# Reshaping a nanobody against Brevibacillus CcmA

The starting design is a nanobody that sits across the strands and loops of the cell shape determination protein CcmA from Brevibacillus, with CDR1 and CDR3 also reaching a helix. Every structure and binding outcome here comes from computation, with nothing measured.

Target sequence: MEPGNIRSDLTITGTVSASGGVYHDVKVRGEGRVDGDVDCRTFTCMGRCEFYGSLKAETAKITGDAIVSQNMQAAKAKITGNLDIHGNAELQEVLLRGELRVDGHISGEELEIKGMLKAKGDCQAERFLATGSFTVGGLLNAGRVDVRLYGDSTAKEIGGDQICVRRGFGSGLGAMFQSLFSPSAGSLTAGTIEGDDIYLEYTKASVVRGNNVTIGPGCEIGLVEYKKTLQQDKDARVADSRKV

Starting nanobody: QVQLVESGGGVVQPGRSLRLSCAASGSDFIISLMGWYRQAPGKQRELVASIIAEDGSTNYADSVKGRFTISRDNSKNTMYLQMNSLKPEDTAVYYCYAYIAELLPSGGLGFGFYWGQGTQVTVSS

Residues are numbered sequentially along each chain, without an antibody numbering scheme. In CDR3, Tyr99 and Phe113 lie against the target's Gly81 and Gly64 loops, while Leu109 and Phe111 reach its helical Phe177 and Met176. In CDR2, Glu54 forms a salt bridge with target Arg97.

Each mutant is compared with the baseline, the best design so far. All swaps are in the nanobody.

## Phe113Arg

Can arginine stand in for this CDR3 phenylalanine? The mutant comes out behind in the prediction. Phe113 packs against target Gly64 and Asp65. Arginine could in principle pair with the aspartate, but no reliable pose emerges, and the baseline stays.

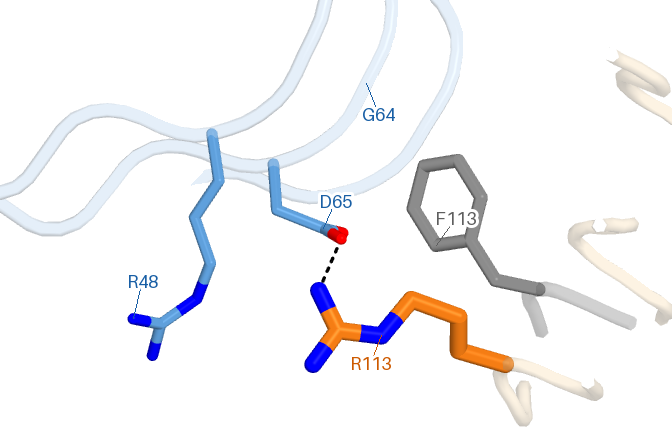
Phe113Arg near target Arg48, Gly64 and Asp65, with the old side chain gray, the new one orange and target residues blue. These views use one predicted model apiece and draw its polar contacts as dashes; the text counts only contacts that most of the models share.

## Gly108Tyr

What does a ring do at CDR3 position 108? Predicted affinity is lower. Gly108 only grazes target Tyr150 and Gly151, and the mutant cannot be placed with confidence. A bulky, rigid ring may fit poorly here.

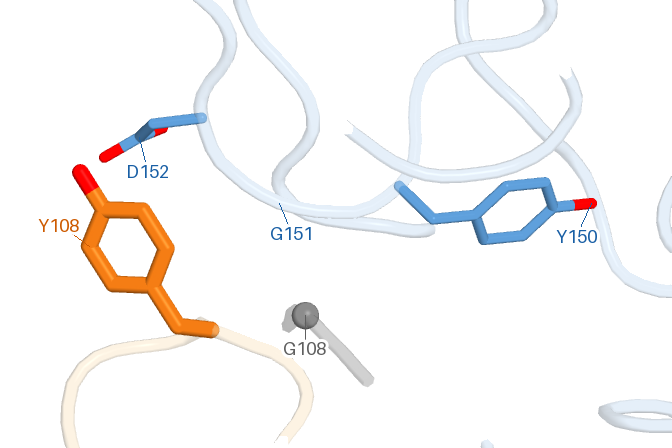
Gly108Tyr beside target Tyr150, Gly151 and Asp152.

## Tyr99Leu

How does leucine compare with CDR3's Tyr99? It is predicted to impair binding. The tyrosine packs on target Gly81 and Asn82, hydrogen bonding to the former's backbone and to the latter. Leucine's side chain cannot make such bonds, which may be why the pose becomes uncertain.

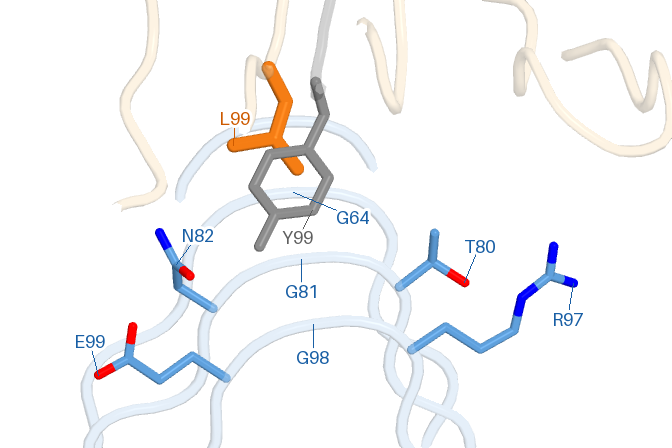
Tyr99Leu with target Gly81, Asn82 and their neighbors.

## Phe113Leu

What if position 113 stays hydrophobic but shrinks? Leucine falls behind in the prediction, with no dependable pose. Hydrophobicity alone seems insufficient to replace the ring's packing on target Gly64 and Asp65.

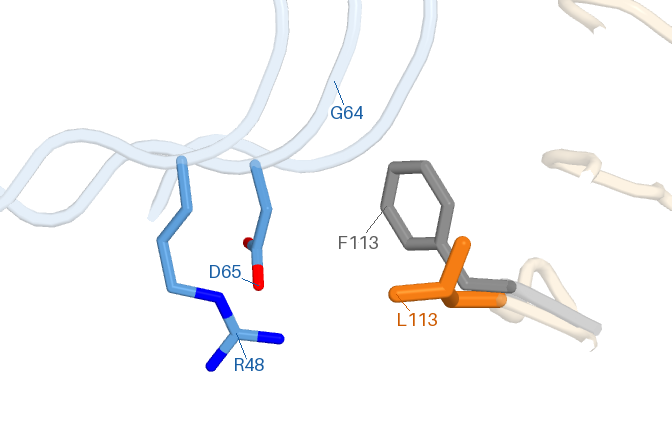
Phe113Leu near target Arg48, Gly64 and Asp65.

## Tyr99Glu

Does an acid suit position 99? Predicted affinity drops, and the complex is unresolved. Glutamate gives up the ring that covers target Gly81 and Asn82, and its negative charge may be unwelcome near target Asp65.

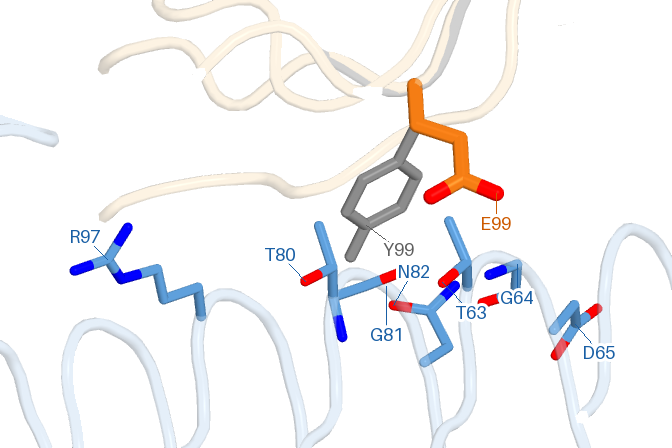
Tyr99Glu laid onto the baseline pose, near target Asp65, Gly81 and Asn82.

## Phe29Leu/Ile52Val/Leu109Gln

What happens with a swap in each CDR? Together they are predicted to impair binding. Phe29 has no stable target contact, Ile52 rests on target Thr63, and Leu109 on Phe177. Polar glutamine seems a poor partner for that ring, but without a trustworthy pose or separate mutants, no swap can be singled out.

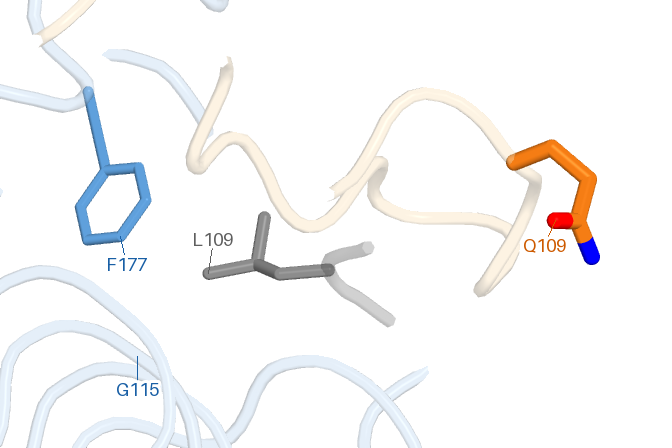
Leu109Gln laid onto the baseline pose, beside target Gly115 and Phe177.

## Leu109Val

Is valine enough at position 109? The mutant trails in the prediction and settles into no clear pose. Valine is shorter and branches near the backbone, so it may miss target Phe177, which leucine reaches.

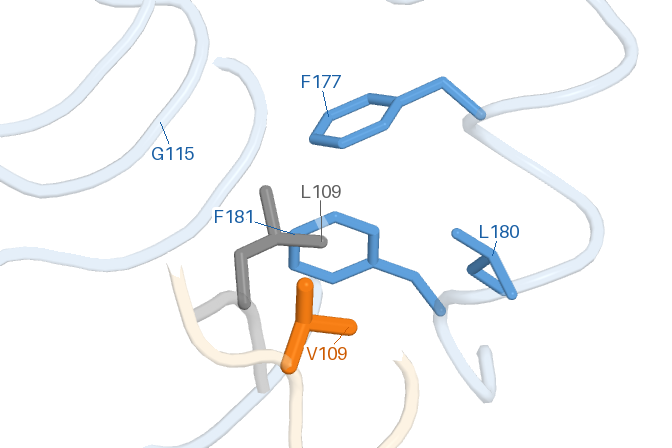
Leu109Val near target Gly115, Phe177, Leu180 and Phe181.

## Phe111Pro

How does proline fare in this part of CDR3? Predicted affinity is lower. Phe111 spans target Gly98, Gly115 and Met176, and glycines leave open surface for a flat ring. Proline removes that ring and constrains the backbone; either could explain the unreliable pose.

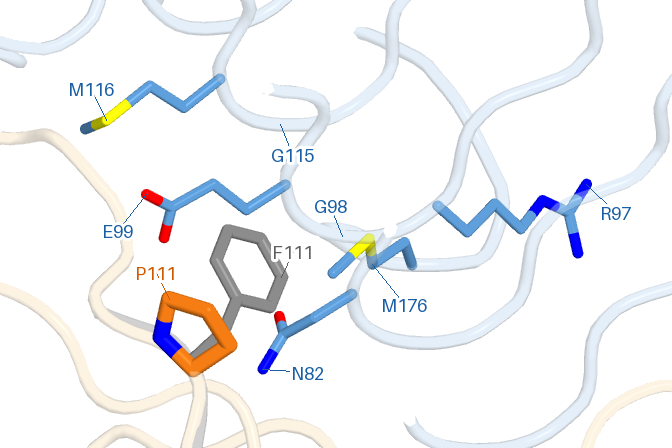
Phe111Pro laid onto the baseline pose, near target Gly98, Gly115 and Met176.

## Gly108Gln

What does glutamine do at position 108? It comes out ahead in the prediction and becomes the baseline. Where glycine only brushed target Tyr150 and Gly151, glutamine hydrogen bonds to Thr135. A flexible polar side chain apparently suits this spot better than tyrosine.

The pose also shifts. The nanobody's Ile30 gains packing on target Leu180, Ile52 moves from Thr63 to Thr80, and Asp55 forms a salt bridge with Arg97, while Asp62 loses its bridge to Arg29. The new hydrogen bond may therefore be only part of the gain.

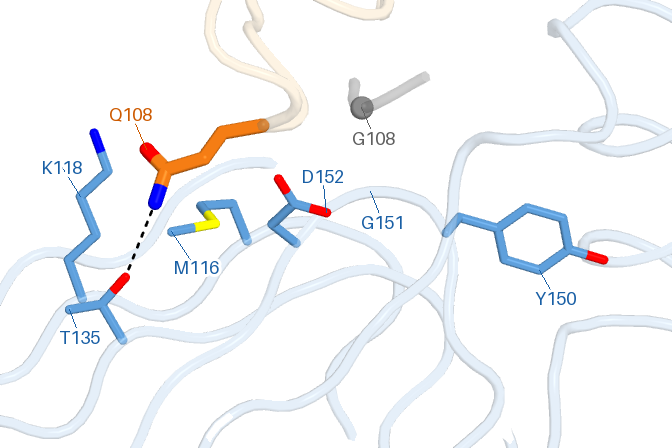
Gly108Gln with target Thr135, Tyr150 and Gly151.

## Tyr99Lys

Can lysine take over position 99? Predicted affinity is far lower, with no credible pose. Tyr99 now packs on target Gly98 as well as Gly81 and Asn82, and in this setting lysine apparently cannot make up for the ring and its hydrogen bonds.

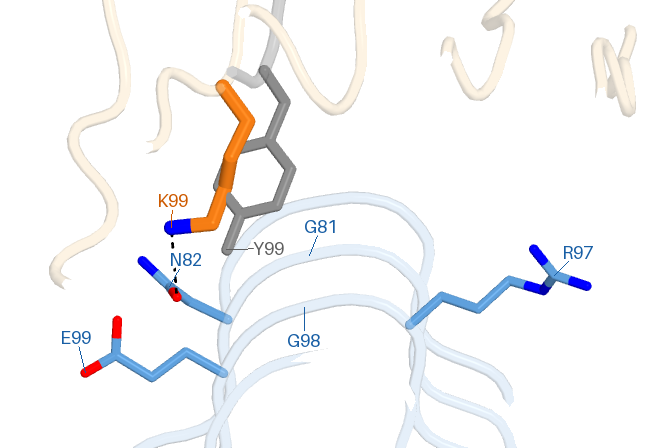
Tyr99Lys near target Gly81, Asn82 and Gly98.

## Ser32Leu/Tyr99Lys/Phe113Asn

What about lysine alongside swaps at 32 and 113? This combination is predicted to improve binding and becomes the baseline. Lys99 packs on target Gly64 and Gly81, keeps a hydrogen bond to Asn82, and forms a salt bridge with Asp65. Asn113 trades phenylalanine's packing on Gly64 for a hydrogen bond to that same aspartate. In CDR1, Ser32 only skimmed target Thr80 and Arg97, whereas Leu32 packs on Leu173.

Since lysine alone fell far behind, its value depends on one or both companions. Perhaps the smaller Asn113 opens a path to Asp65, but neither companion is tested alone.

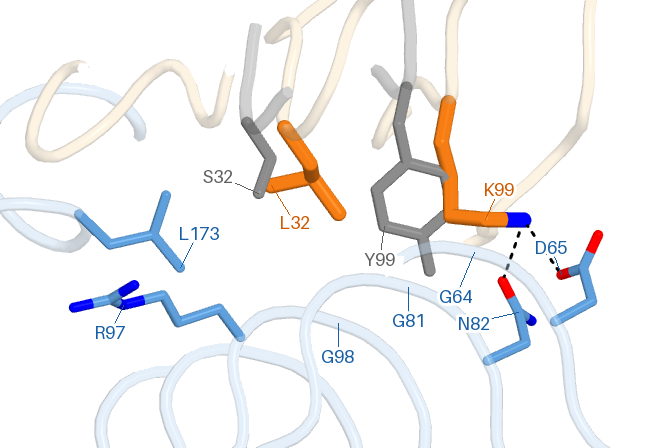
Tyr99Lys and Ser32Leu with target Asp65, Asn82 and Leu173.

## Phe29Met/Asp55Leu/Leu103Ile

How do these swaps across the CDRs fare? The mutant lands far behind in the prediction, with no convincing pose. Phe29 lightly touches target Leu180, Asp55 pairs with Arg97, and Leu103 packs on Phe181. Leucine at 55 cannot keep the salt bridge, a plausible cost, though the other swaps may contribute.

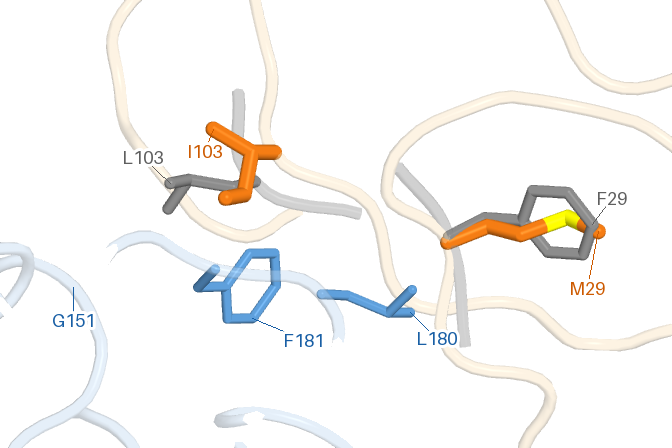
Leu103Ile and Phe29Met laid onto the baseline pose, near target Leu180 and Phe181.

## Leu33Met

Is methionine interchangeable with CDR1's Leu33? Predicted affinity is much lower. Both side chains pack on target Thr63, so the contacts do not explain the drop.

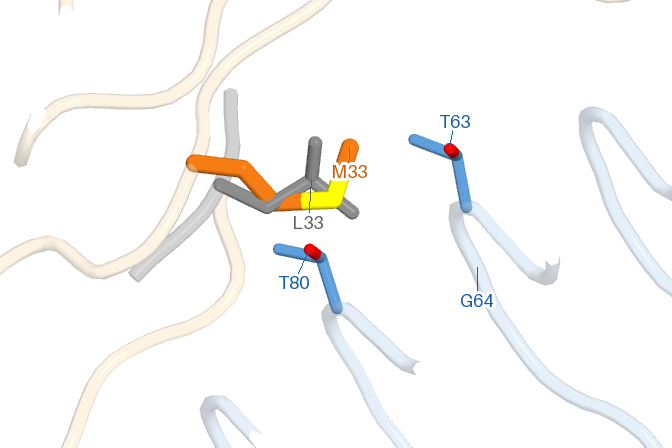
Leu33Met beside target Thr63, Gly64 and Thr80.

## Phe29Thr/Leu32Phe/Leu33Phe

What comes of rearranging CDR1's rings? The trio is predicted to impair binding severely, leaving the pose undetermined. Phe29 grazes target Leu180, while Leu32 and Leu33 pack on Leu173 and Thr63. Adjacent phenylalanines may crowd those sites, but the effects cannot be separated.

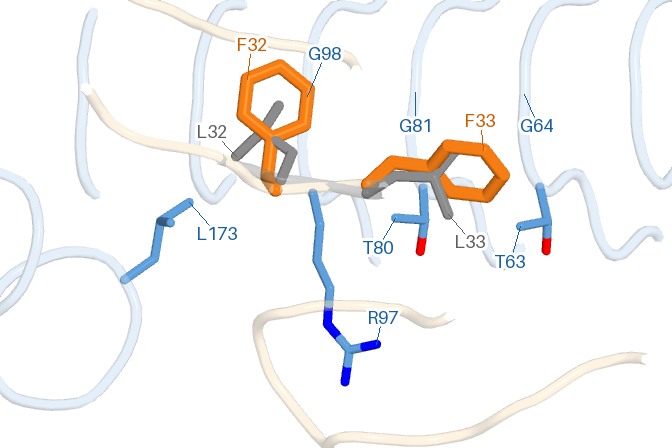
Leu32Phe and Leu33Phe laid onto the baseline pose, near target Thr63 and Leu173.

## Ile52His

Does histidine fit at CDR2 position 52? It comes out far behind in the prediction, without a reliable pose. Isoleucine packs on target Thr80, and a polar ring may match that small surface less well than a branched hydrocarbon.

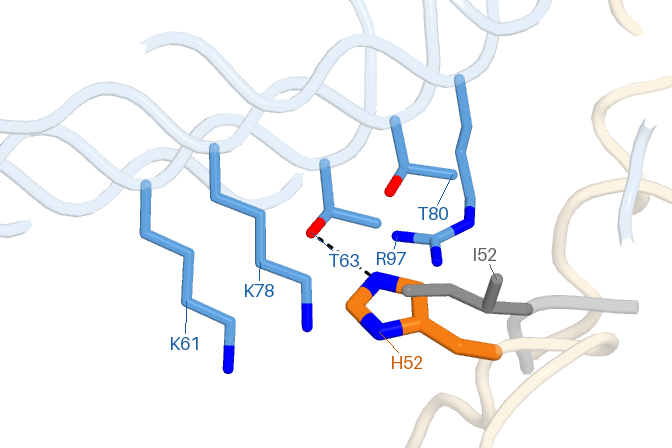
Ile52His near target Thr63, Thr80 and Arg97.

## Glu102Arg

What does reversing a CDR3 charge do? Predicted affinity is higher, and the baseline takes on arginine. Glu102 just brushes target Phe181, and Arg102 just brushes Leu180. No salt bridge to the target appears, so the contacts leave the gain unexplained.

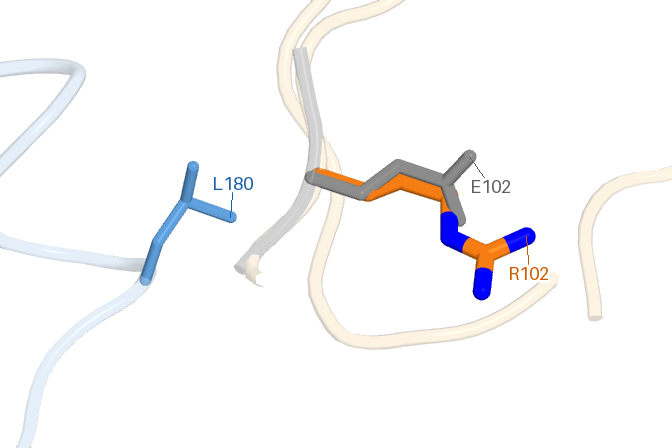
Glu102Arg beside target Leu180.

## Gly112Asn

Does a side chain matter at CDR3 position 112? Asparagine is predicted to improve binding and is kept. Neither residue holds a steady contact with the target. An effect on the loop's shape is possible, but that is conjecture.

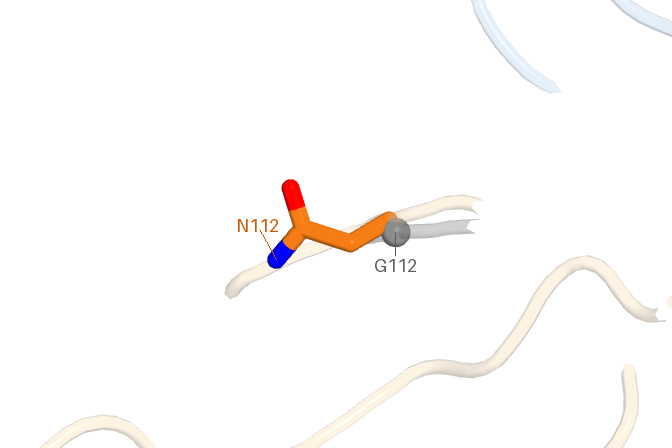
Gly112Asn, with no target residue close enough to draw.

## The resulting nanobody

The best design carries Ser32Leu/Tyr99Lys/Glu102Arg/Gly108Gln/Gly112Asn/Phe113Asn. It comes out far ahead of the start in the prediction, though its interface is modelled with only moderate confidence.

Final sequence: QVQLVESGGGVVQPGRSLRLSCAASGSDFIILLMGWYRQAPGKQRELVASIIAEDGSTNYADSVKGRFTISRDNSKNTMYLQMNSLKPEDTAVYYCYAKIARLLPSGQLGFNNYWGQGTQVTVSS

Some contacts have moved along the way. Leu32 now packs on target Met176, and Asp62 again pairs with Arg29. The bonds from Gln108 to target Thr135 and from Asp55 to Arg97 are no longer evident.

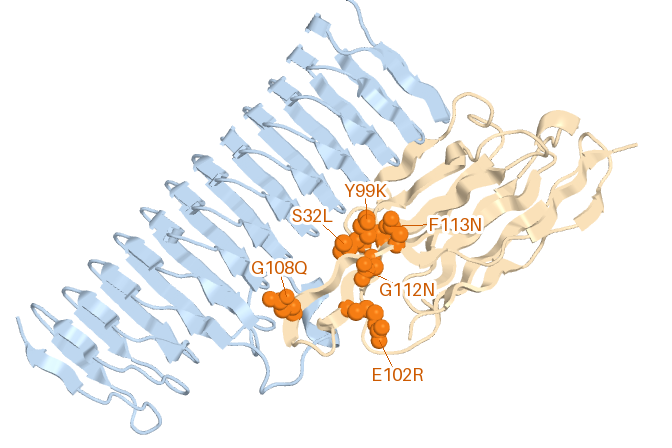
The final complex, with the target pale blue, the nanobody pale orange and side chains that differ from the start as orange spheres.

## What CcmA wants from a binder

The predictions favor hydrophobic side chains against the target's Met176, Phe177, Leu180 and Phe181, supplied by nanobody Ile30, Leu32, Leu103, Leu109 and Phe111. The ring of Phe111 also covers target Gly98 and Gly115. Branched hydrocarbons, Leu33 and Ile52, suit the target's Thr63 and Thr80.

Around target Asp65 and Asn82, they favor the polar pair Lys99 and Asn113, introduced together with Leu32. Acidic Glu54 and Asp62 complement target Arg97 and Arg29. Gln108, Arg102 and Asn112 are also favored, although the final contacts do not show why.

The predictions argue against the lone swaps tried at 99 and 113, tyrosine at 108, valine at 109, proline at 111 and histidine at 52. Even methionine at 33, which keeps its target contact, is strongly disfavored.